# Point mutations in a minibinder against an acyl-CoA thioesterase

The target was an acyl-CoA thioesterase from *Halanaeroarchaeum sulfurireducens*.

Target sequence: MTEMAFETEIPVRFSDRDTLGHVNNALYATYLDKGRIAYLRNLFGEDYDARSIVIANLEIAFRASVTDRTVVVGVRPTDIGTRSFEMDYTIASGETLAATASTVQVRVDTETGDTKRLSDQWRDALGRDIATGSGSARPSGDEDAHEDDRAADDGGDSRNLREDEQG

Starting minibinder sequence: MKEEIKKFLESEEPILTIQVKDNILDITKQKVKYKGRIRYMLDLVSYKKGSSEKDPEGPILPDSEKNRKKLKKIVEKFIKENSQ

The predicted pose of the binder on its target:
Amino acid sequence: MTEMAFETEIPVRFSDRDTLGHVNNALYATYLDKGRIAYLRNLFGEDYDARSIVIANLEIAFRASVTDRTVVVGVRPTDIGTRSFEMDYTIASGETLAATASTVQVRVDTETGDTKRLSDQWRDALGRDIATGSGSARPSGDEDAHEDDRAADDGGDSRNLREDEQG
Amino acid sequence: MKEEIKKFLESEEPILTIQVKDNILDITKQKVKYKGRIRYMLDLVSYKKGSSEKDPEGPILPDSEKNRKKLKKIVEKFIKENSQ
């Protein structure tokens, strides 16, 4: 049982299944895409343009078949670069872990196709959701002196810029 | 068609399919959980009938009164553009 920053329940379409009732492995990537887009839309609003992200790397480990009428796609950002960020995923079919996956996303300008920097708004939002379990222990002093989870975004000012790409 | 969209949005049906000639628009409800809150998003996918190629980059809209109005306009445009 893996807790992710974001989960979305996606109906499995009849056309997603082969004649034996199994979901083709190629559609796992489609479910990951839908989960990623929903997550980023949740963070950045309706103005998020899915074309402003290209996938530079995708890894999927297939664990089990999808047999339920829905899947749950979990998404969690794991690392933030200058122009890119990494995410981990799960696909669950009922109580069964059907797949795990990871992607590297690169920010692009939709008109030129050139890579571009992640804005501070993007870095802050993704950073709040990044899993810290890979070596982070909560120092007791850090909880007292740092902005704890309710202030973890360094939100003393809490000022959001109007356009994240210009940030 | 507005009444059909309203019934869909008020129901527990997960998918509404709209077909005009060979063009299909699927509207899917996605249940989302983020930071302990549950919300719904509306995922719109269009494709040709019988095609395995679907547009995975279609809009995903949070379910709100504003976006329900936007959804109705998107459907009207889809029908108009594919009916001539």
């Amino acid at each position: 049982m893996t807790e992710m920053a974001f989960e979305t329940e996606i109906p499995v379409r009849f056309s997603d299944r082969d004649t034996l009732g199994h979901v083709n492995n190629a559609l796992y990537a489609t479910y990951l895409d839908k989960g990623r887009i929903a997550y980023l839309r949740n963070l950045f609003g309706e103005d998020y343009d899915a074309r402003s992200i290209v996938i530079a790397n995708l890894e999927i480990a297939f664990r089990a078949s999808v047999t339920d009428r829905t899947v749950v796609v979990g998404v969690r950002p794991t690392d933030i670069g200058t122009r890119s960020f990494e995410m981990d995923y799960t696909i669950a079919s009922g109580e069964t872990l059907a797949a795990t996956a990871s992607t590297v996303q690169v920010r692009v300008d939709t008109e030129t196709g050139d890579t571009k920097r992640l804005s501070d708004q993007w870095r802050d939002a993704l950073g709040r959701d990044i899993a810290t379990g890979s070596g982070s222990a909560r120092p007791s002093g850090d909880e007292d002196a740092h902005e704890d989870d309710r202030a973890a975004d360094d939100g003393g000012d809490s000022r959001n810029l109007r356009e994240d790409e210009q940030g | 068609m507005k009444e059909e969209i309203k019934k869909f949005l008020e129901s527990e049906e997960p998918i509404l399919t709209i077909q005009v000639k060979d063009n299909i628009l699927d509207i899917t409800k996605q249940k989302v959980k983020y930071k302990g809150r549950i919300r719904y998003m509306l995922d719109l996918v269009s494709y040709k009938k019988g095609s395995s190629e679907k547009d995975p980059e279609g809009p995903i809209l949070p379910d709100s009164e504003k976006n329900r109005k936007k959804l109705k306009k998107i459907v009207e445009k889809f029908i108009k553009e594919n009916s001539q």

All structures and binding effects described here were predicted by a model, and experiments might show otherwise.

## 1. D43V

Asp43, on the third strand of the binder, formed a salt bridge with target Lys34. When it was changed to valine, predicted affinity was far lower than for the starting sequence, which remained the working design. The mutant could not be placed on the target with any certainty. Valine cannot pair with a lysine's charge, so the loss of the salt bridge was the likely cause.

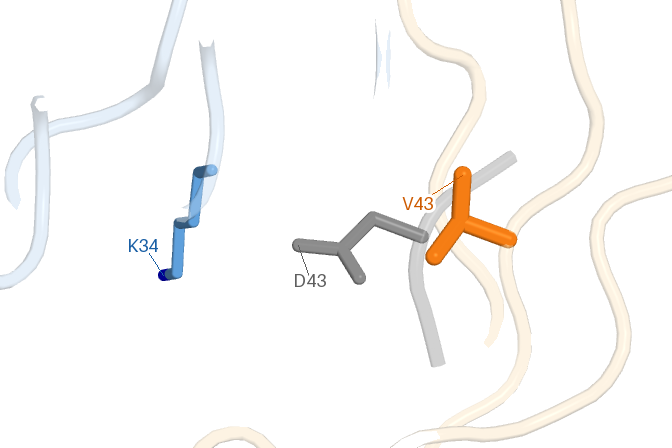
D43V and target Lys34, with the old side chain in gray, the new one in orange and target residues in blue. Only one of the repeated predictions is pictured each time, with dashes for its possible hydrogen bonds; the text counts only contacts that most of the models share.

## 2. L61Q

Leu61, on the binder's fourth strand, only grazed target Arg41. Glutamine here gave a lower predicted affinity and was not kept. It made marginal contact with target Glu46, while binder Val32 lost contact with target Thr8, and binder Ile60 with target Ile37. Binder Lys31 gained contacts with target Thr8 and Glu9. Leucine may have helped to position the nearby hydrophobic side chains.

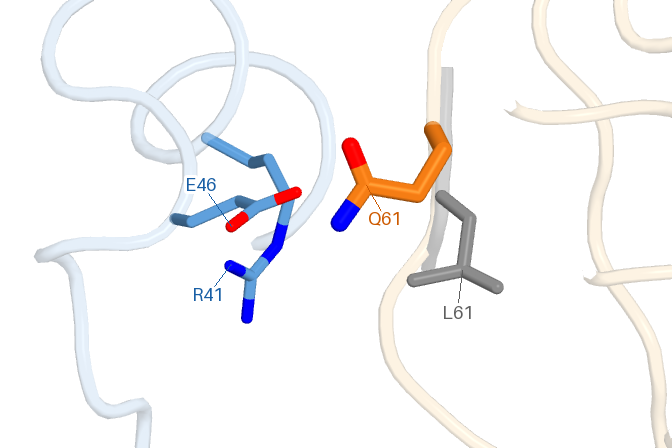
L61Q, shown with target Arg41 and Glu46.

## 3. I15T

On the binder's first strand, Ile15 rested against target Pro11. The threonine mutant had a lower predicted affinity and was set aside. Thr15 had no lasting contact with the target, although binder Lys31 again gained contacts with target Thr8 and Glu9. The smaller, more polar side chain probably left the proline ring less well covered.

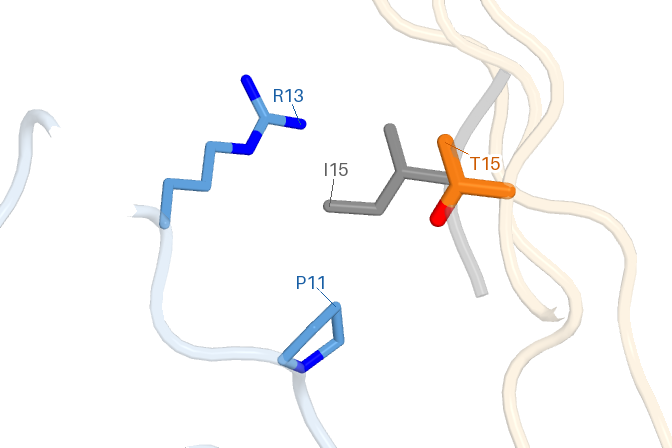
I15T beside target Pro11 and Arg13.

## 4. K66M

Lys66, in the binder's second helix, lay just within reach of target Glu46. Replacing it with methionine left predicted affinity about the same, and the working design was retained. Met66 was similarly peripheral, and binder Lys70 now formed a salt bridge with that glutamate. Charge pairing at this edge seemed to matter little.

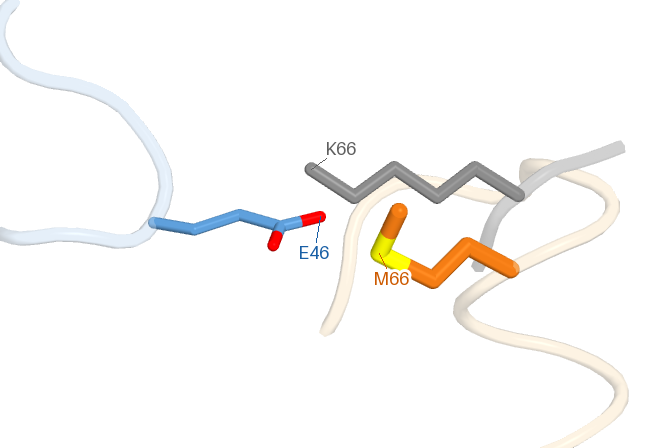
K66M and target Glu46.

## 5. I15V

Binder Ile15, which lay against target Pro11, was next shortened to valine. Predicted affinity was lower, so isoleucine stayed. Like threonine, valine made no consistent target contact, and the same new contacts appeared at binder Lys31. Since valine is nonpolar, the shared result suggested that the position needed isoleucine's reach, and that hydrophobicity alone was insufficient.

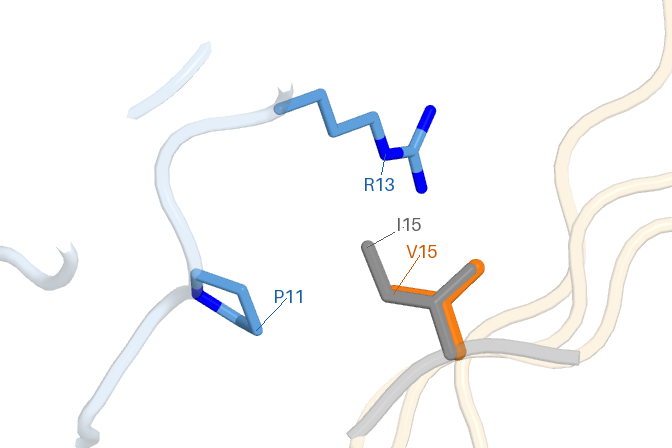
I15V near target Pro11 and Arg13.

## 6. Q30R

Gln30, on the binder's second strand, hydrogen-bonded to target Thr8 and leaned against target Ile10. With arginine in its place, predicted affinity was much lower, and the mutation was discarded. The model found no reliable arrangement for the complex, so the new contacts were unknown. A long, charged side chain plausibly fitted poorly beside the isoleucine.

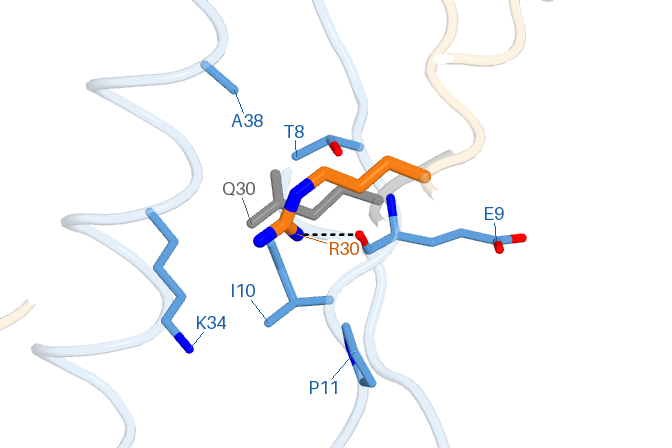
Q30R among target Thr8, Glu9, Ile10, Pro11, Lys34 and Ala38.

## 7. V32I

Further along the same strand, binder Val32 sat against target Phe6 and Thr8. Isoleucine made no appreciable difference to predicted affinity and was not adopted. It touched the same residues, although binder Lys54 lost its hydrogen bond to target Ser15. The site apparently accepted a slightly larger aliphatic side chain without rewarding it.

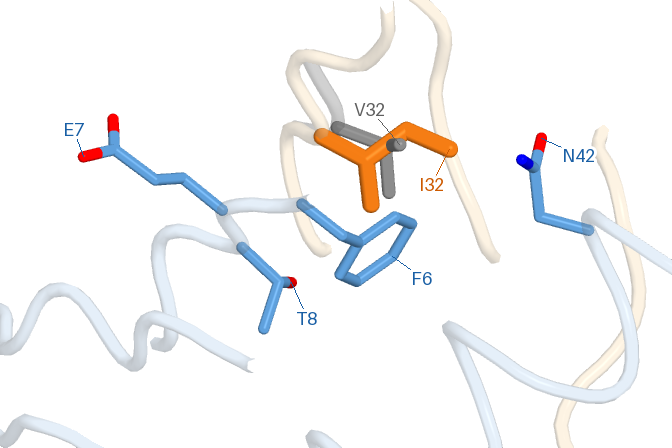
V32I with target Phe6, Glu7, Thr8 and Asn42.

## 8. Q30L

Binder Gln30, with its hydrogen bond to target Thr8 and contact with target Ile10, was changed to leucine. Predicted affinity was far higher, and this mutant became the working design. Leu30 gave up the hydrogen bond and nestled against both residues. Together with the arginine result, this suggested that the patch preferred a compact hydrophobic partner. A polar group must shed water to enter an interface, and its hydrogen bond does not always repay that cost.

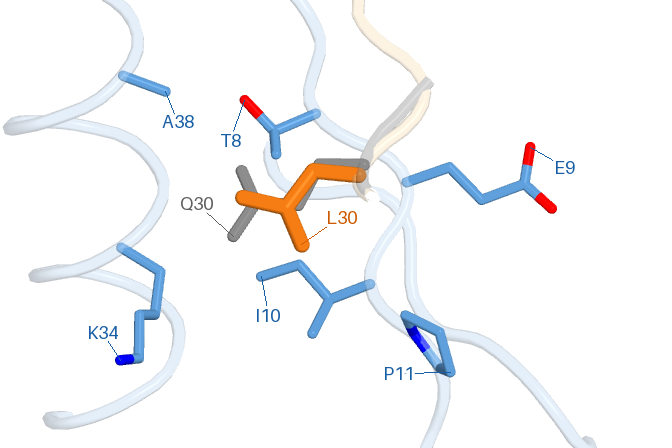
Q30L surrounded by target Thr8, Glu9, Ile10, Pro11, Lys34 and Ala38.

## 9. V32H

In the new working design, binder Val32 still contacted target Phe6 and Thr8. Histidine at this position gave a much lower predicted affinity and was not carried forward. It kept both contacts, and others appeared between binder Met41 and target Arg41 and between binder Val45 and target Arg13. The contacts alone therefore did not explain the loss. A polar ring may have been ill suited to a site that accommodated valine and isoleucine.

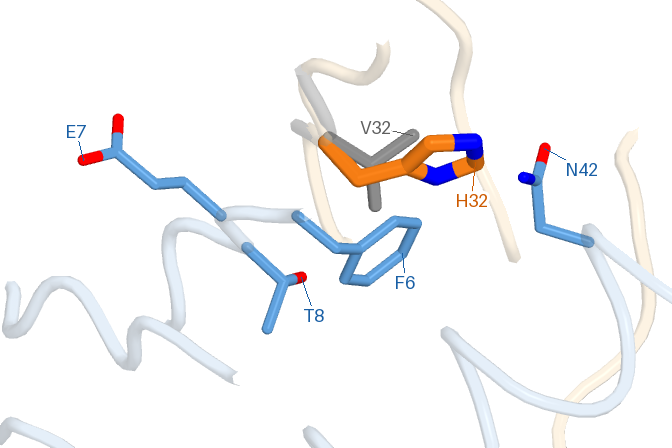
V32H alongside target Phe6, Glu7, Thr8 and Asn42.

## 10. M41V

Met41, on the binder's third strand, lay across Ala38 and Asn42 of a target helix. Predicted affinity was lower for the valine mutant, and methionine was retained. Val41 had no stable contact with the target, and the binder shifted its position. The short, branched side chain probably could not span the distance to the helix as flexible methionine had.

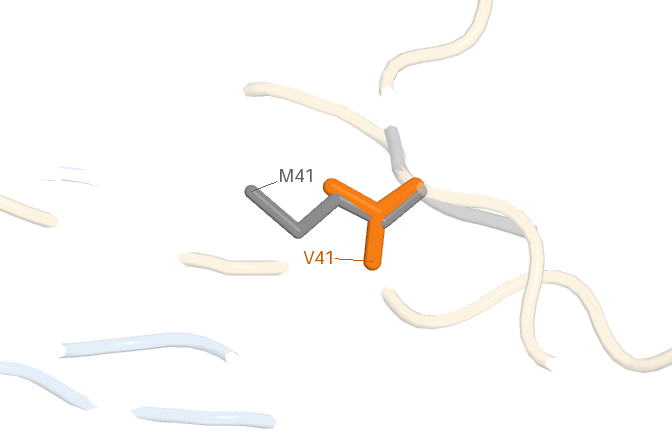
M41V, with the previous binder superimposed on the mutant's model and no target residue close enough to draw.

## 11. I60V

Binder Ile60, on the fourth strand, touched target Lys34 and Ile37 and made a backbone hydrogen bond to target Arg41. Trimming it to valine resulted in lower predicted affinity, so the working design stood. Val60 preserved the hydrogen bond and the contact with Ile37 but no longer reached Lys34. Isoleucine's extra carbon probably helped to cover the nonpolar stem of that lysine.

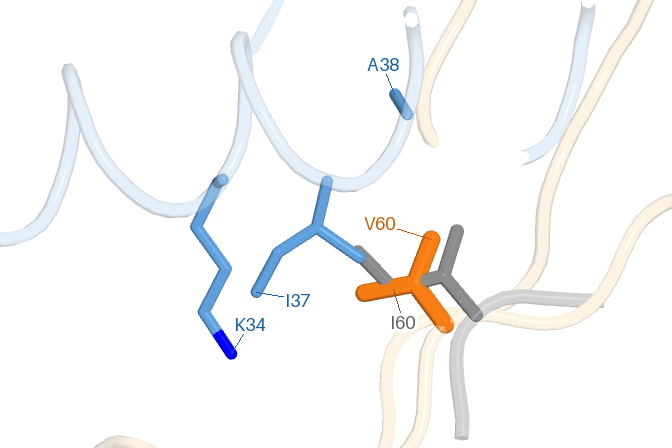
I60V facing target Lys34, Ile37 and Ala38.

## 12. P14M

Pro14, in a binder loop just before the first strand, contacted target Pro11. The methionine mutant was comparable in predicted affinity and was not taken further. Met14 touched the same proline, so its added length and flexibility seemed to offer nothing useful.

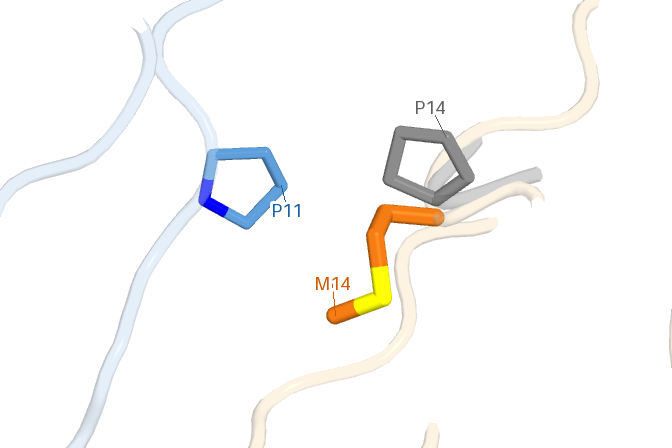
P14M next to target Pro11.

## 13. T28L

Thr28, on the binder's second strand, had hydrogen-bonded to target Arg13 in the starting design, but by this stage it only rested against target Pro11. Leucine raised the predicted affinity above that of the working design and was carried forward alongside Q30L. Leu28 contacted both Pro11 and Arg13, and binder Asp26 regained close contact with the arginine. The larger nonpolar side chain likely covered the proline ring and the arginine's hydrocarbon stem together.

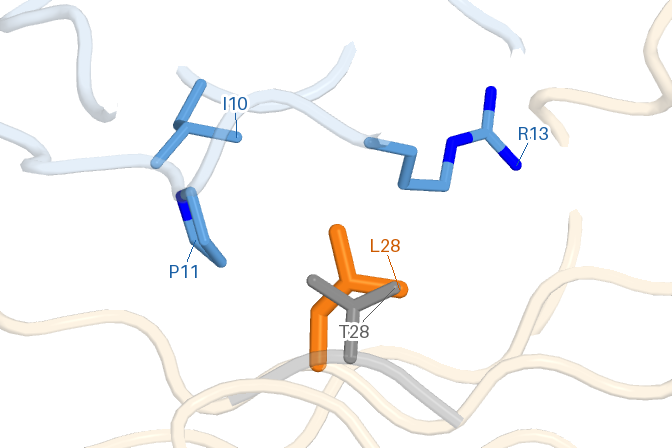
T28L with target Ile10, Pro11 and Arg13.

## 14. P14M

Binder Pro14, still against target Pro11, was again changed to methionine, now with Leu28 present. Predicted affinity was essentially unchanged, and proline was kept. Met14 once more contacted only Pro11, suggesting that the new leucine had not altered the tolerance of this loop position.

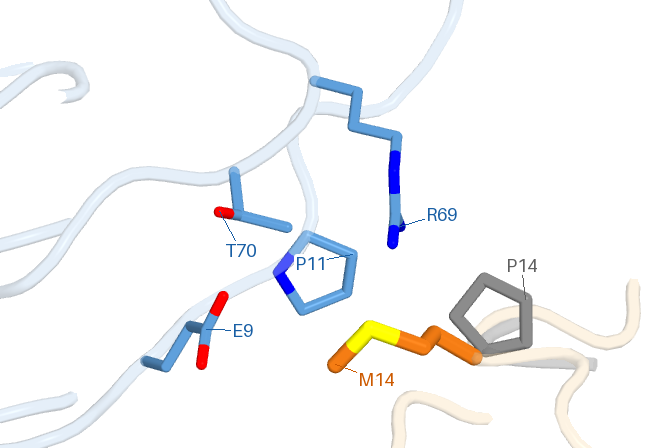
P14M with target Glu9, Pro11, Arg69 and Thr70.

## 15. I38T

Ile38, on the binder's third strand, had no persistent contact with the target. Threonine gave much the same predicted affinity and was not adopted. It too stayed clear of the target, which probably explained why the change in polarity had so little effect.

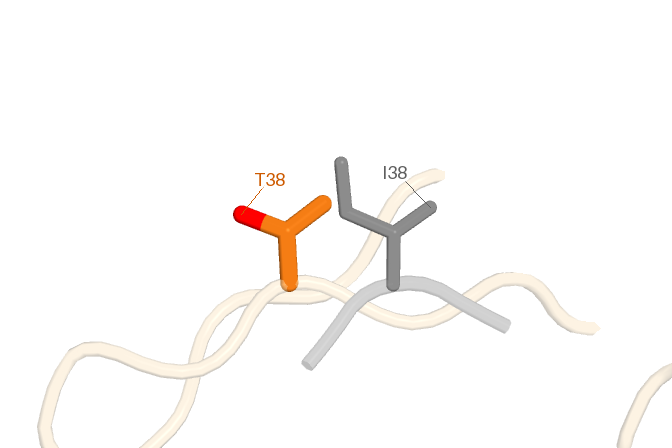
I38T, with no target residue near enough to be shown.

## 16. I15E

Binder Ile15, which now touched both Pro11 and Arg13 of the target, was replaced with glutamate. The mutant's predicted affinity was lower, leaving the working design as it was. Glu15 lost the proline contact and only brushed the arginine, forming no salt bridge, while binder Lys54 came close to the like charge of that arginine. As with threonine and valine, the loss of nonpolar contact with Pro11 was the likeliest explanation.

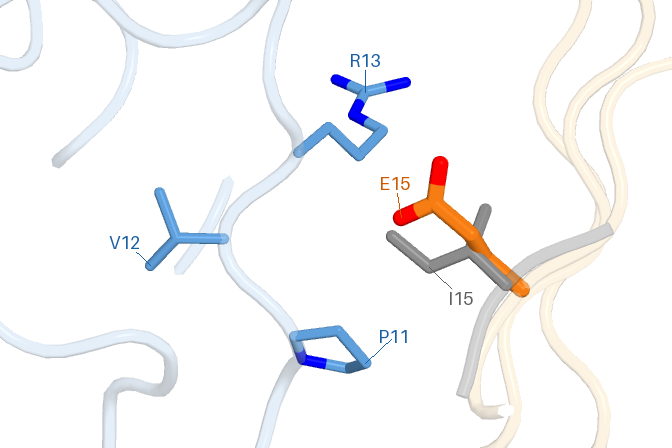
I15E near target Pro11, Val12 and Arg13.

## 17. K29Y

Lys29, between the two new leucines on the binder's second strand, made only glancing contact with target Glu9 and Pro11. Predicted affinity was lower with tyrosine, which was not retained. Tyr29 touched the same residues just as lightly, so the contacts gave no clear reason. Longer-range attraction between the lysine and Glu9 may have contributed.

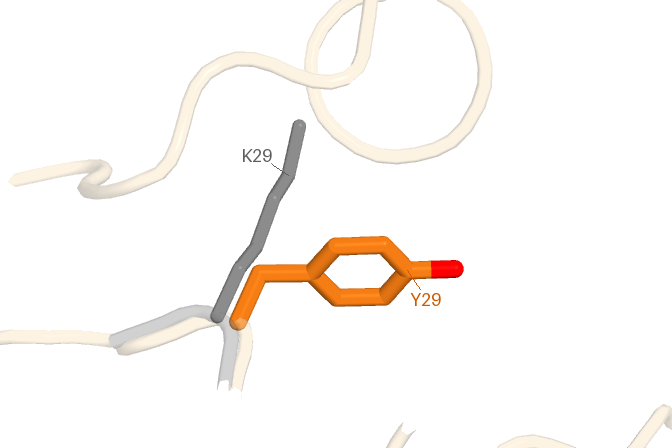
K29Y, with no target residue within drawing range.

## 18. S64N

Ser64, in the loop before the binder's second helix, did not consistently touch the target. Asparagine left predicted affinity at about the same level, and serine was kept. Asn64 found no lasting partner either, as might be expected of an exchange between small polar residues outside the interface.

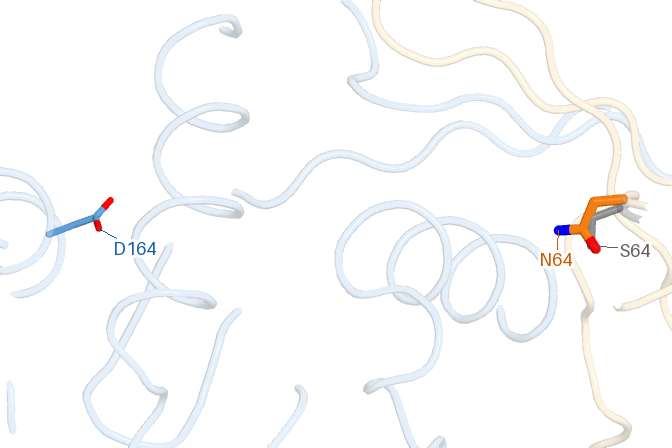
S64N and target Asp164.

## The resulting design

The best design was T28L+Q30L. Its predicted affinity was far higher than that of the starting sequence, and its interface was modelled with confidence.

Final sequence: MKEEIKKFLESEEPILTIQVKDNILDILKLKVKYKGRIRYMLDLVSYKKGSSEKDPEGPILPDSEKNRKKLKKIVEKFIKENSQ

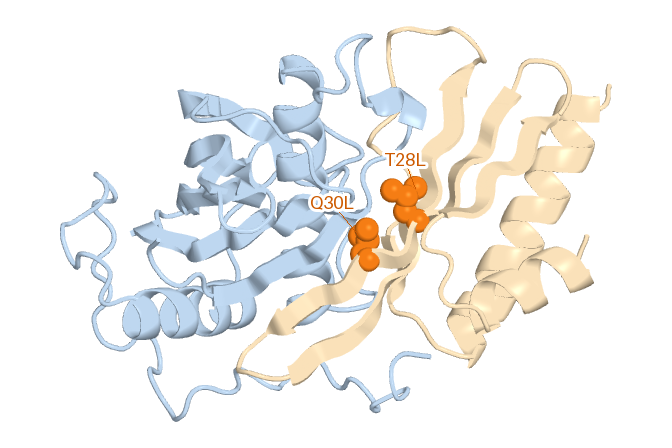
The whole final complex, with the target in pale blue, the binder in pale orange and the side chains that differ from the start as orange spheres.

## What the predictions favored

The interface was organized around the binder's second strand, where Lys31 and Lys33 formed backbone hydrogen bonds with target Glu9 and Glu7. Along this strand pairing, the predictions favored aliphatic side chains. The largest gain came from leucine at binder position 30, against target Thr8 and Ile10. Leucine at 28 and isoleucine at 15 covered target Pro11 and Arg13, and either valine or isoleucine suited position 32, against target Phe6 and Thr8.

Facing the target helix, the predictions favored side chains with enough reach: methionine at binder position 41 for target Ala38 and Asn42, and isoleucine at 60 for target Lys34 and Ile37. Binder Asp43, paired with target Lys34, appeared to supply an important charge. Other contacts persisted but were never tested by mutation, including those of binder Asp26 with target Arg13, binder Arg39 with target Asn42, and binder Tyr34 with target Phe6, Leu43 and Asp129.

The predictions argued most strongly against valine at binder position 43, arginine at 30 and histidine at 32. They also disfavored shortening the side chains at 15, 41 or 60, or placing a polar residue at 15. Binder Leu61 and Lys29 were worth keeping despite their slight contact with the target, whereas positions 14, 38, 64 and 66 tolerated the substitutions tried without gaining from them.